The target is 3-demethoxyubiquinol 3-hydroxylase from Sphingomonadales, an enzyme of ubiquinone biosynthesis. The sequence used here may cover just one domain of it.

Target sequence: MSELSSQTPLETKISKKERDSMIRVDHAGEYGAIRIYAGQLAIMGDRTGRLSKMITRMAAQEDRHFAGFEKLIQERNVRPTLFQPVWKIAGFALGAATALIGPKTAMACTAAVESEIDEHYKSQMEKLGSDDNQLKNMIADYREDELEHRRHAIEEGAEHIPAYPVFYSLVRLGCRAAIELSKRF

The site is a largely helical, nonpolar surface running from Leu82 to Ile101, joined by Ala42 and Ile43 on one side and by Leu181, Arg184 and Phe185 on another. The binder is a 65-residue minibinder that lays two helices against it.

Starting binder sequence: DEHRARLMIRFILIILAFIADVGSIVERMENGEIEDDEEAEEEIDEITEEYEEKIEEVVEEAREQ

Computed backbone of the complex, before any changes:
């Protein structure tokens, strides 16, 4: 009974429970991103403008990511977070409030959120190793989109708002708290 | 822009109140005062409905400028 299927990586095997938690968190996070962009667009009046079109495209990419995690939720019988309605409101409020301040502040919010998601996805990919290639490949695919979103937000002046480092840190801290709640509940 | 600043302050206050109410639910889930998922979902739904209305009011006012 010591015969294992092909040997796992040197580090650690991650349990099904841990992989399910990753799916739950990522499902919630992609939903939150969709809601942030929805809030930004709700405040921006010119839906034909260049920035609004960019945000619409980024939101469509988040829709693709969310659909992918919804499929995994169903395929693997993973419970979604109890806090999904909270993320519906919190994401929208954050997006709207930052856009109300101004377009550069909205982009600073995007840059901070996408940076936290990027680091979160990187950490998940490292933990997965070769234990779950389906999940790892999805995360890697979606992470490439998130990096592009961050780059565009910076190109649109995100870093030029007053007190950017403080704002960036606060948004990232909020994202981290949301991730932790989605892991636990 | 005085009107815009008032809307933003109101928005921030709504967000802070929402965070406080969510924090209260989390604390009560952690200490056992909310014992099952159905009770938690009901409380979460109640506060999200309340705050959704408040946020929509601010957003609508912002768009009417």
């Amino acid at each position: 009974m010591s015969e294992l299927s092909s040997q796992t990586p040197l580090e650690t095997k991650i349990s099904k429970k841990e992989r399910d938690s990753m799916i739950r968190v990522d499902h919630a996070g992609e939903y939150g991103a969709i809601r942030i962009y929805a809030g930004q667009l709700a405040i921006m009046g010119d839906r034909t403008g260049r920035l609004s079109k960019m945000i619409t495209r980024m939101a469509a990419q988040e829709d693709r990511h969310f659909a992918g995690f919804e499929k995994l939720i169903q395929e693997r019988n993973v419970r979604p977070t109890l806090f999904q309605p909270v993320w519906k409101i919190a994401g929208f409020a954050l997006g709207a409030a930052t856009a109300l301040i101004g377009p550069k502040t909205a982009m600073a919010c995007t840059a901070a959120v996408e940076s936290e998601i990027d680091e979160h996805y990187k950490s998940q990919m490292e933990k997965l190793g070769s234990d779950d290639n389906q999940l790892k490949n999805m995360i890697a695919d979606y992470r490439e989109d998130e990096l592009e979103h961050r780059r565009h937000a910076i190109e649109e002046g995100a870093e030029h708002i007053p007190a950017y480092p403080v704002f960036y840190s606060l948004v990232r801290l909020g994202c981290r708290a949301a991730i932790e709640l989605s892991k636990r509940f | 822009d005085e009107h815009r600043a008032r809307l933003m302050i109101r928005f921030i206050l709504i967000i802070l109140a929402f965070i406080a109410d969510v924090g209260s639910i989390v604390e009560r889930m952690e200490n056992g005062e909310i014992e099952d998922d159905e009770e938690a979902e009901e409380e979460i739904d109640e506060i999200t409905e309340e705050y959704e209305e408040k946020i929509e009011e601010v957003v609508e006012e912002a768009r009417e400028q």

All structures and binding outcomes here are computed, and none is measured. Each trial mutates the best design so far, which at first is the starting binder.

## Trial 1: Positions 11 and 18

What binding outcome is expected for F11W/F18Y, relative to the starting binder?

Result: Binding is predicted to be far weaker. On the binder's first helix, Trp11 keeps Phe11's contacts with target Ala93, Ala96 and Ala97 and adds a hydrogen bond to the Ala93 backbone. Tyr18 keeps target Val86 and Ile89 but loses Ala90. The second helix also loses contacts, Thr48 with target Val86 and Val59 with target Ile43. The larger rings may disturb the fit, though neither can be blamed separately.

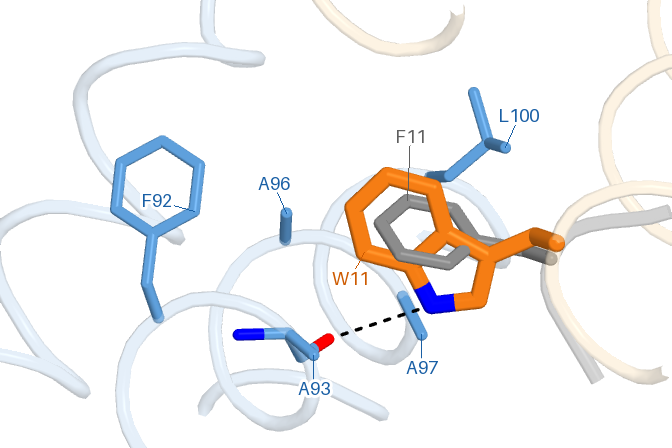
F11W beside target Ala93, Ala96 and Ala97, with the old side chain in gray, the new one in orange and target residues in blue. Only one of the repeated predictions is pictured each time, with dashes for its possible hydrogen bonds; the text follows the consensus of the predictions, so the two can differ.

## Trial 2: Position 11

Consider F11V. Is it predicted to raise, lower or preserve binding?

Result: It preserves predicted binding, and the starting binder stays. Of the three target alanines that binder Phe11 touches, the shorter valine reaches only Ala97. The ring's wider coverage appears to be dispensable.

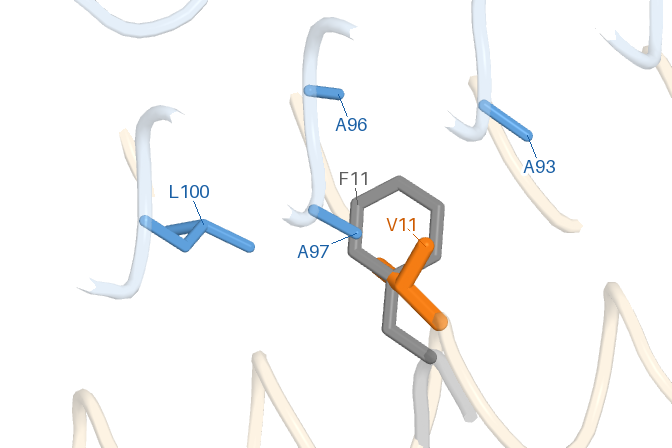
F11V near target Ala93, Ala96 and Ala97.

## Trial 3: Positions 8 and 11

Is the M8A/F11L variant expected to bind the target worse?

Result: No, better, and both mutations are carried forward. Binder Ala8 touches target Leu100 and Ile101, as methionine does, while Leu11 keeps target Ala96 and Ala97 but gives up Ala93. Elsewhere, binder Val26 gains target Phe185, binder Ile55 gains Ile89, and binder Phe18 loses Ala90. Smaller nonpolar side chains may let the helices settle more comfortably, but the credit belongs to the pair.

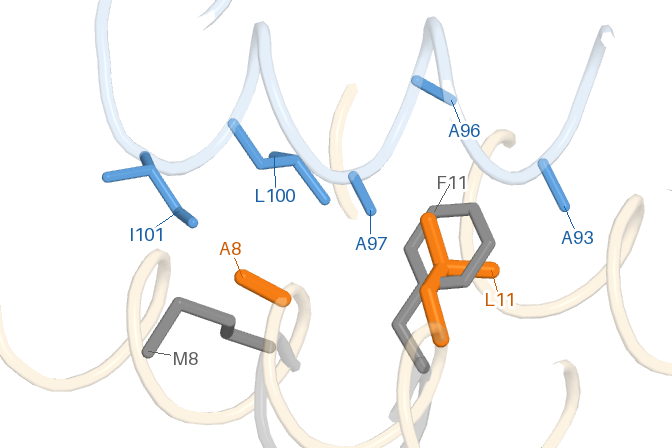
M8A/F11L with target Ala93, Ala96, Ala97, Leu100 and Ile101.

## Trial 4: Positions 45 and 62

If D45V/A62M were built, would it be expected to beat the best design so far?

Result: Probably not; they would be even, and neither mutation is kept. On the binder's second helix, position 45 only grazes target Pro85, whether it is aspartate or valine. Met62 rests against target Ile43 and Leu100, which Ala62 scarcely reaches, and binder Leu7 also picks up Leu100. The extra nonpolar contact brings no evident net gain.

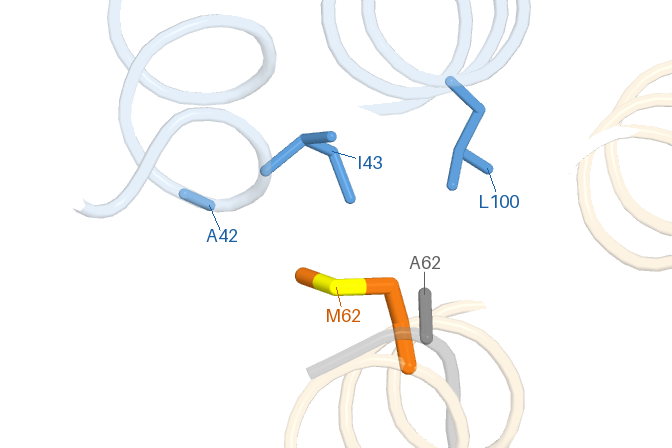
A62M beside target Ala42, Ile43 and Leu100.

## Trial 5: Positions 30 and 41

How does E30A/E41Y compare with the best design so far in predicted affinity?

Result: It falls short and is dropped. Binder Glu30 forms a salt bridge with target Arg184, whereas Ala30 has no lasting contact. Tyr41 lies against target Leu82, as Glu41 does. Binder Val26, Met29 and Asp37 lose target Leu181, Phe185 and Leu82 respectively, although binder Ala8, Ile12 and Ile15 gain contacts with target alanines. Losing the charge pair may loosen this end of the interface, but the tyrosine could also contribute.

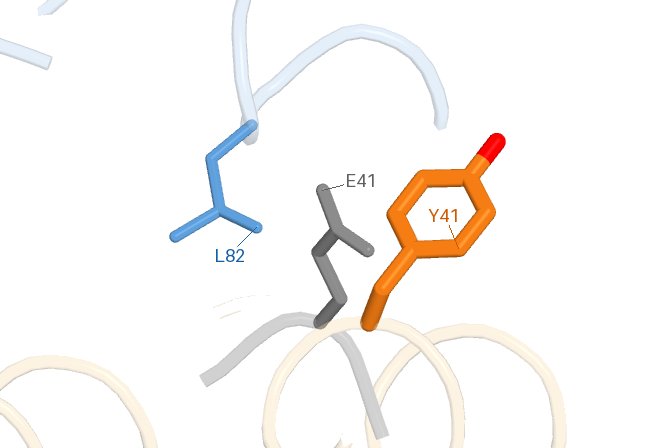
E41Y next to target Leu82.

## Trial 6: Positions 8 and 18

What is the expected effect of A8M/F18W on binding?

Result: Binding is likely to be greatly impaired, so neither mutation stays. Binder Met8 touches the same target residues as Ala8, Leu100 and Ile101. Trp18 adds target Ala90 to Phe18's Val86 and Ile89, while binder Val26 loses target Phe185. The contacts hardly explain so large a drop. Added bulk at either position, or both, may crowd the first helix against the target.

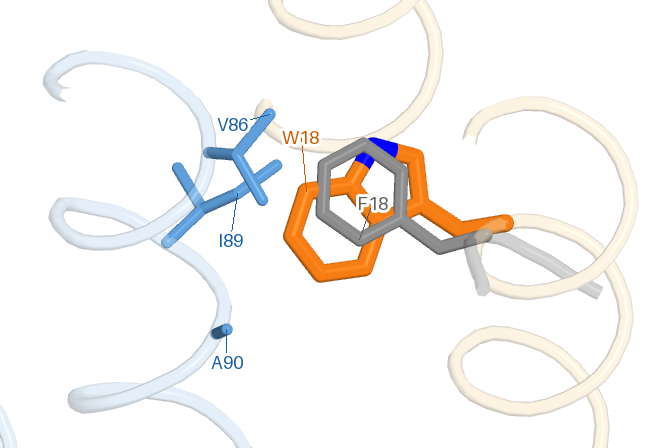
F18W against target Val86, Ile89 and Ala90.

## Trial 7: Position 18

Take F18L. Should it be expected to strengthen, weaken or preserve binding?

Result: It strengthens predicted binding, and Leu18 joins Ala8 and Leu11 in the best design so far. The leucine keeps target Val86 and Ile89 and also reaches Ala90. Along the same helix, binder Ala8 gains target Ala97 and binder Ile15 gains target Leu94. This mutation is made alone, so the gain is its own. A compact, flexible side chain probably fits this small-residue surface better than phenylalanine's rigid ring.

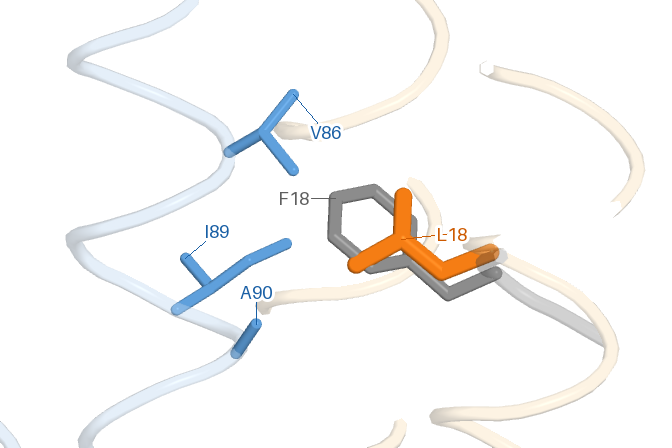
F18L against target Val86, Ile89 and Ala90.

## Trial 8: Position 48

Is T48A predicted to bind worse than the best design so far?

Result: No, about equally, and Thr48 stays. This second-helix threonine touches target Pro85, Val86 and Ile89, while alanine retains only Pro85. The lost contacts may matter little because binder Leu18 also covers Val86 and Ile89.

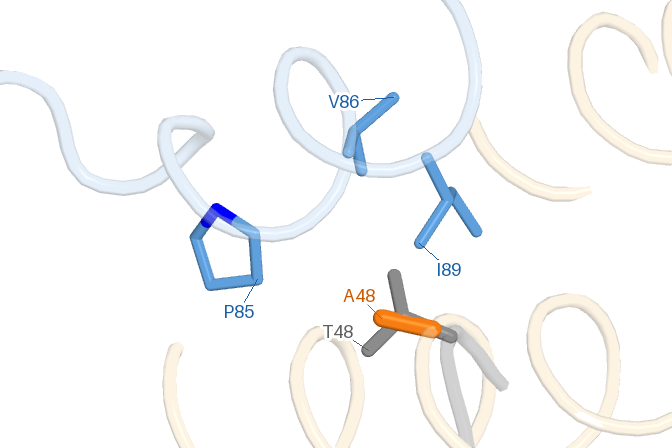
T48A near target Pro85, Val86 and Ile89.

## Trial 9: Positions 24 and 43

Would S24K/E43G be expected to outdo the best design so far?

Result: Probably not; they would be level, and the pair is set aside. Neither binder position, one on each helix, makes sustained contact with the target before or after mutation. That probably explains the indifference to the altered charges, and even to glycine, which tends to destabilize helices.

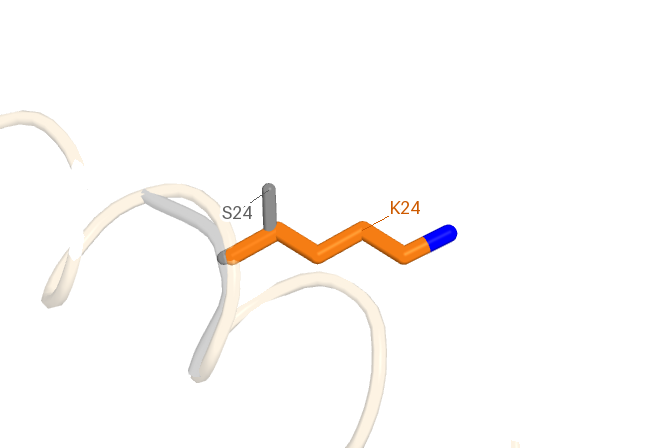
S24K, with no target residue close enough to be drawn.

## Trial 10: Position 55

How does the modelled affinity of I55V compare with that of the best design so far?

Result: It is a close match, and Ile55 remains. On the binder's second helix, valine keeps isoleucine's contacts with target Phe92 and Ala93 but no longer reaches Ile89. Either branched, nonpolar side chain seems adequate here.

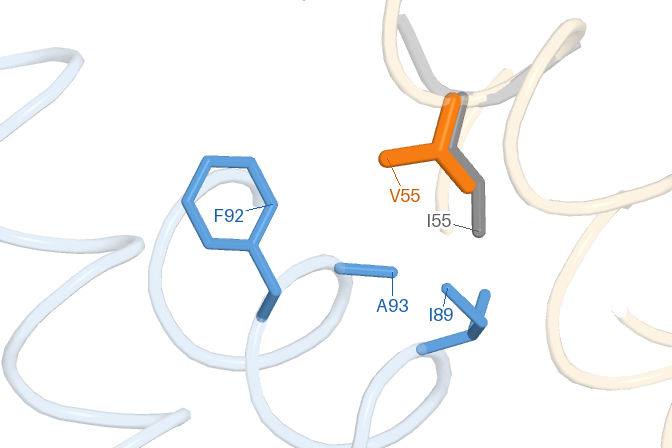
I55V beside target Ile89, Phe92 and Ala93.

## Trial 11: Position 9

What binding outcome is expected for I9A?

Result: It is likely comparable to the best design so far and is not adopted. Binder position 9 sits between interface residues on the first helix, yet neither isoleucine nor alanine engages the target there. Trimming it removes no packing from the interface.

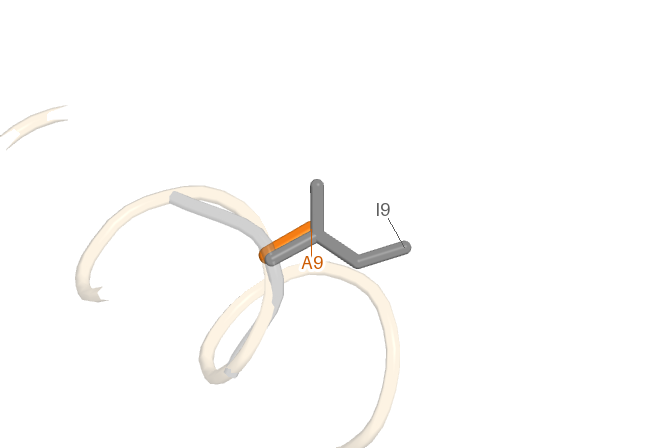
I9A, with no target residue near enough to show.

## Trial 12: Position 57

Consider E57A. Does predicted binding rise, fall or hold?

Result: It holds, and Glu57 is retained. This glutamate on the binder's second helix has no steady partner on the target, and neither does alanine. Unlike Glu30, it has no salt bridge across the interface to lose.

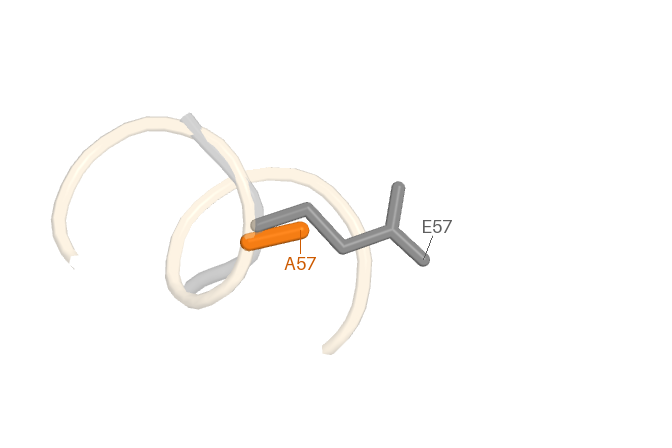
E57A, with no target residue within drawing range.

## Trial 13: Positions 4 and 44

Is the R4K/I44D variant expected to bind worse?

Result: Yes, worse, and both mutations are discarded. Binder Arg4 hydrogen-bonds to the backbone of target Ala99 and Leu100; lysine still touches Leu100 but loses those bonds. Binder Ile44 nestles against target Leu82, Phe83 and Pro85, whereas aspartate keeps only Phe83, which binder Ile25 now also touches. Both the lost hydrogen bonds and a charge placed on a nonpolar patch are plausible costs, and this trial cannot separate them.

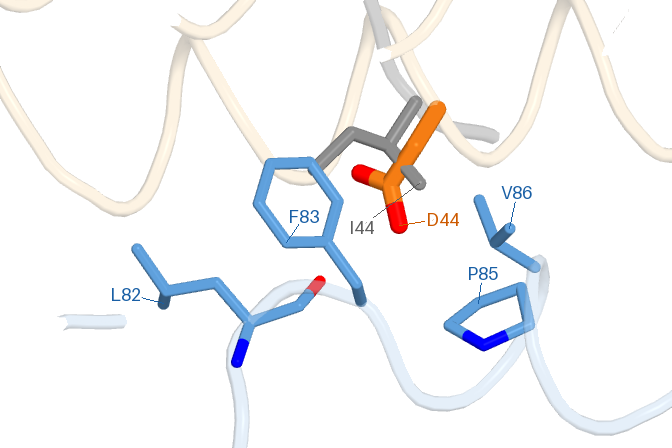
I44D beside target Leu82, Phe83, Pro85 and Val86.

## Trial 14: Position 22

Would a V22W variant be predicted to beat the best design so far?

Result: Probably not; it would fall short, so Val22 stays. On the binder's first helix, tryptophan keeps valine's contacts with target Phe83 and Val86 and extends to Trp87 and Leu181. Binder Met29 gains target Phe83, but binder Val26 loses Leu181 and binder Val59 loses Phe92. The large ring seems to win its contacts at the expense of the fit elsewhere.

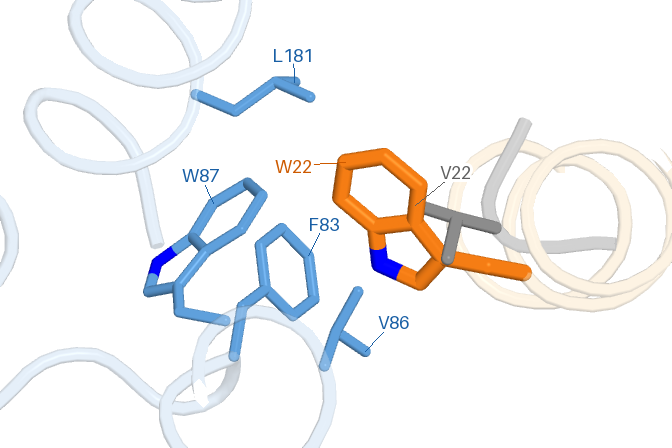
V22W among target Phe83, Val86, Trp87 and Leu181.

## Trial 15: Position 20

How does A20R measure up to the best design so far in predicted affinity?

Result: The two are about level, and Ala20 is kept. This first-helix position makes no consistent contact with the target, even with arginine's long reach. The new positive charge apparently finds nothing there to attract or repel.

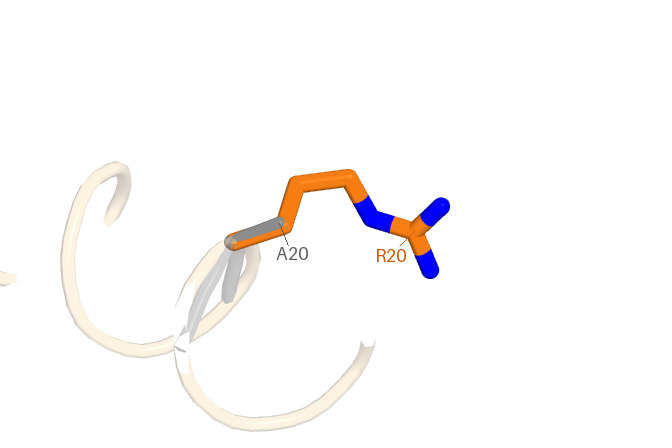
A20R, with no target residue close enough to appear.

## Trial 16: Position 48

What is T48I expected to do to binding?

Result: Binding is likely to stay much the same, and Thr48 remains. Isoleucine touches the same target residues as the binder's threonine: Pro85, Val86 and Ile89. Taken with T48A, this suggests that neither the hydroxyl nor the exact size matters much here.

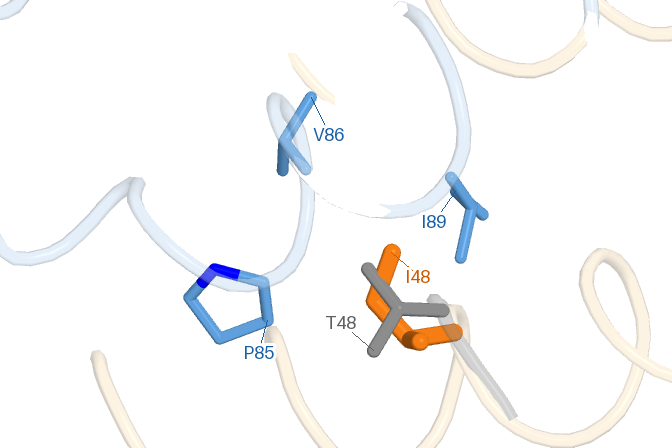
T48I against target Pro85, Val86 and Ile89.

## Trial 17: Positions 18 and 48

Consider L18Y/T48E. Is it predicted to raise, lower or preserve binding?

Result: It preserves predicted binding and is not adopted. Binder Tyr18 keeps target Val86 and Ile89, loses Ala90, and hydrogen-bonds to the backbone of Pro85 and Val86. Binder Glu48 keeps target Pro85 and Ile89, loses Val86, and forms a salt bridge with Lys88. Elsewhere, binder Met29 and Val59 gain contacts while Ala8 and Ile55 each lose some packing. The new polar bonds may offset the lost packing. Tyr18 also appears in the much poorer variant of trial 1, so its effect may depend on the accompanying residues.

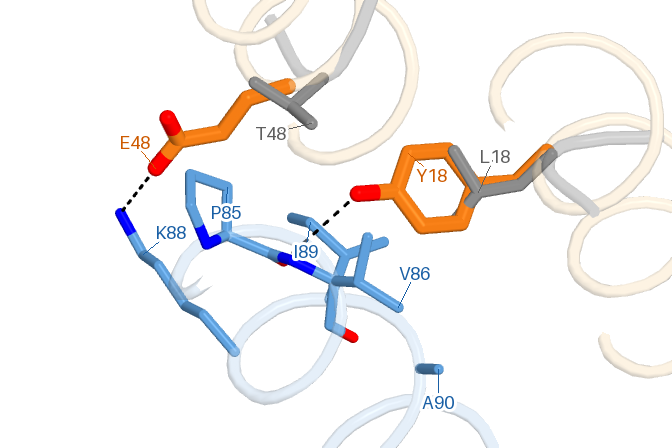
L18Y/T48E with target Pro85, Val86, Lys88, Ile89 and Ala90.

## What the predictions favor

The best design overall comes from trial 7 and carries M8A/F11L/F18L. It is predicted to bind better than the starting binder, with a confidently modelled interface.

Final binder sequence: DEHRARLAIRLILIILALIADVGSIVERMENGEIEDDEEAEEEIDEITEEYEEKIEEVVEEAREQ

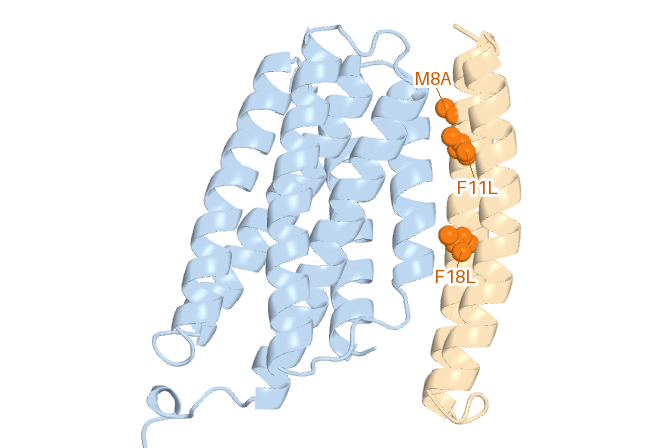
The whole final complex, with the target in pale blue, the binder in pale orange and the side chains that differ from the start as orange spheres.

The predictions favor small to medium nonpolar side chains along the binder's first helix. Ala8, Leu11, Ile15 and Leu18 follow the target's alanine-rich surface between Val86 and Ile101, with leucine at 18 the one individually demonstrated gain. Binder Val22, Val26 and Met29 extend the packing to target Phe83, Leu181 and Phe185. On the second helix, Ile44 covers target Leu82, Phe83 and Pro85, while Ile55 and Val59 cover target Phe92. Position 48 accepts alanine, threonine or isoleucine, and position 55 accepts valine.

Around this core, the favored design keeps binder Arg4 bonded to the target backbone, binder Glu30 paired with target Arg184, and binder Glu52 paired with target Lys88. The evidence for Arg4, Glu30 and Ile44 comes from double mutations, and Glu52 is untested. Changes at binder positions away from the target, such as 9, 20, 24, 43 and 57, offer no predicted gain.

The main thing the predictions discourage is excess bulk on the first helix's binding face. Every variant with tryptophan at 11, 18 or 22 is predicted to bind worse, although only position 22 is tested alone. A charge at 44 is also suspect. On this surface, side chains that fit without crowding appear to serve better than those that simply touch more of the target.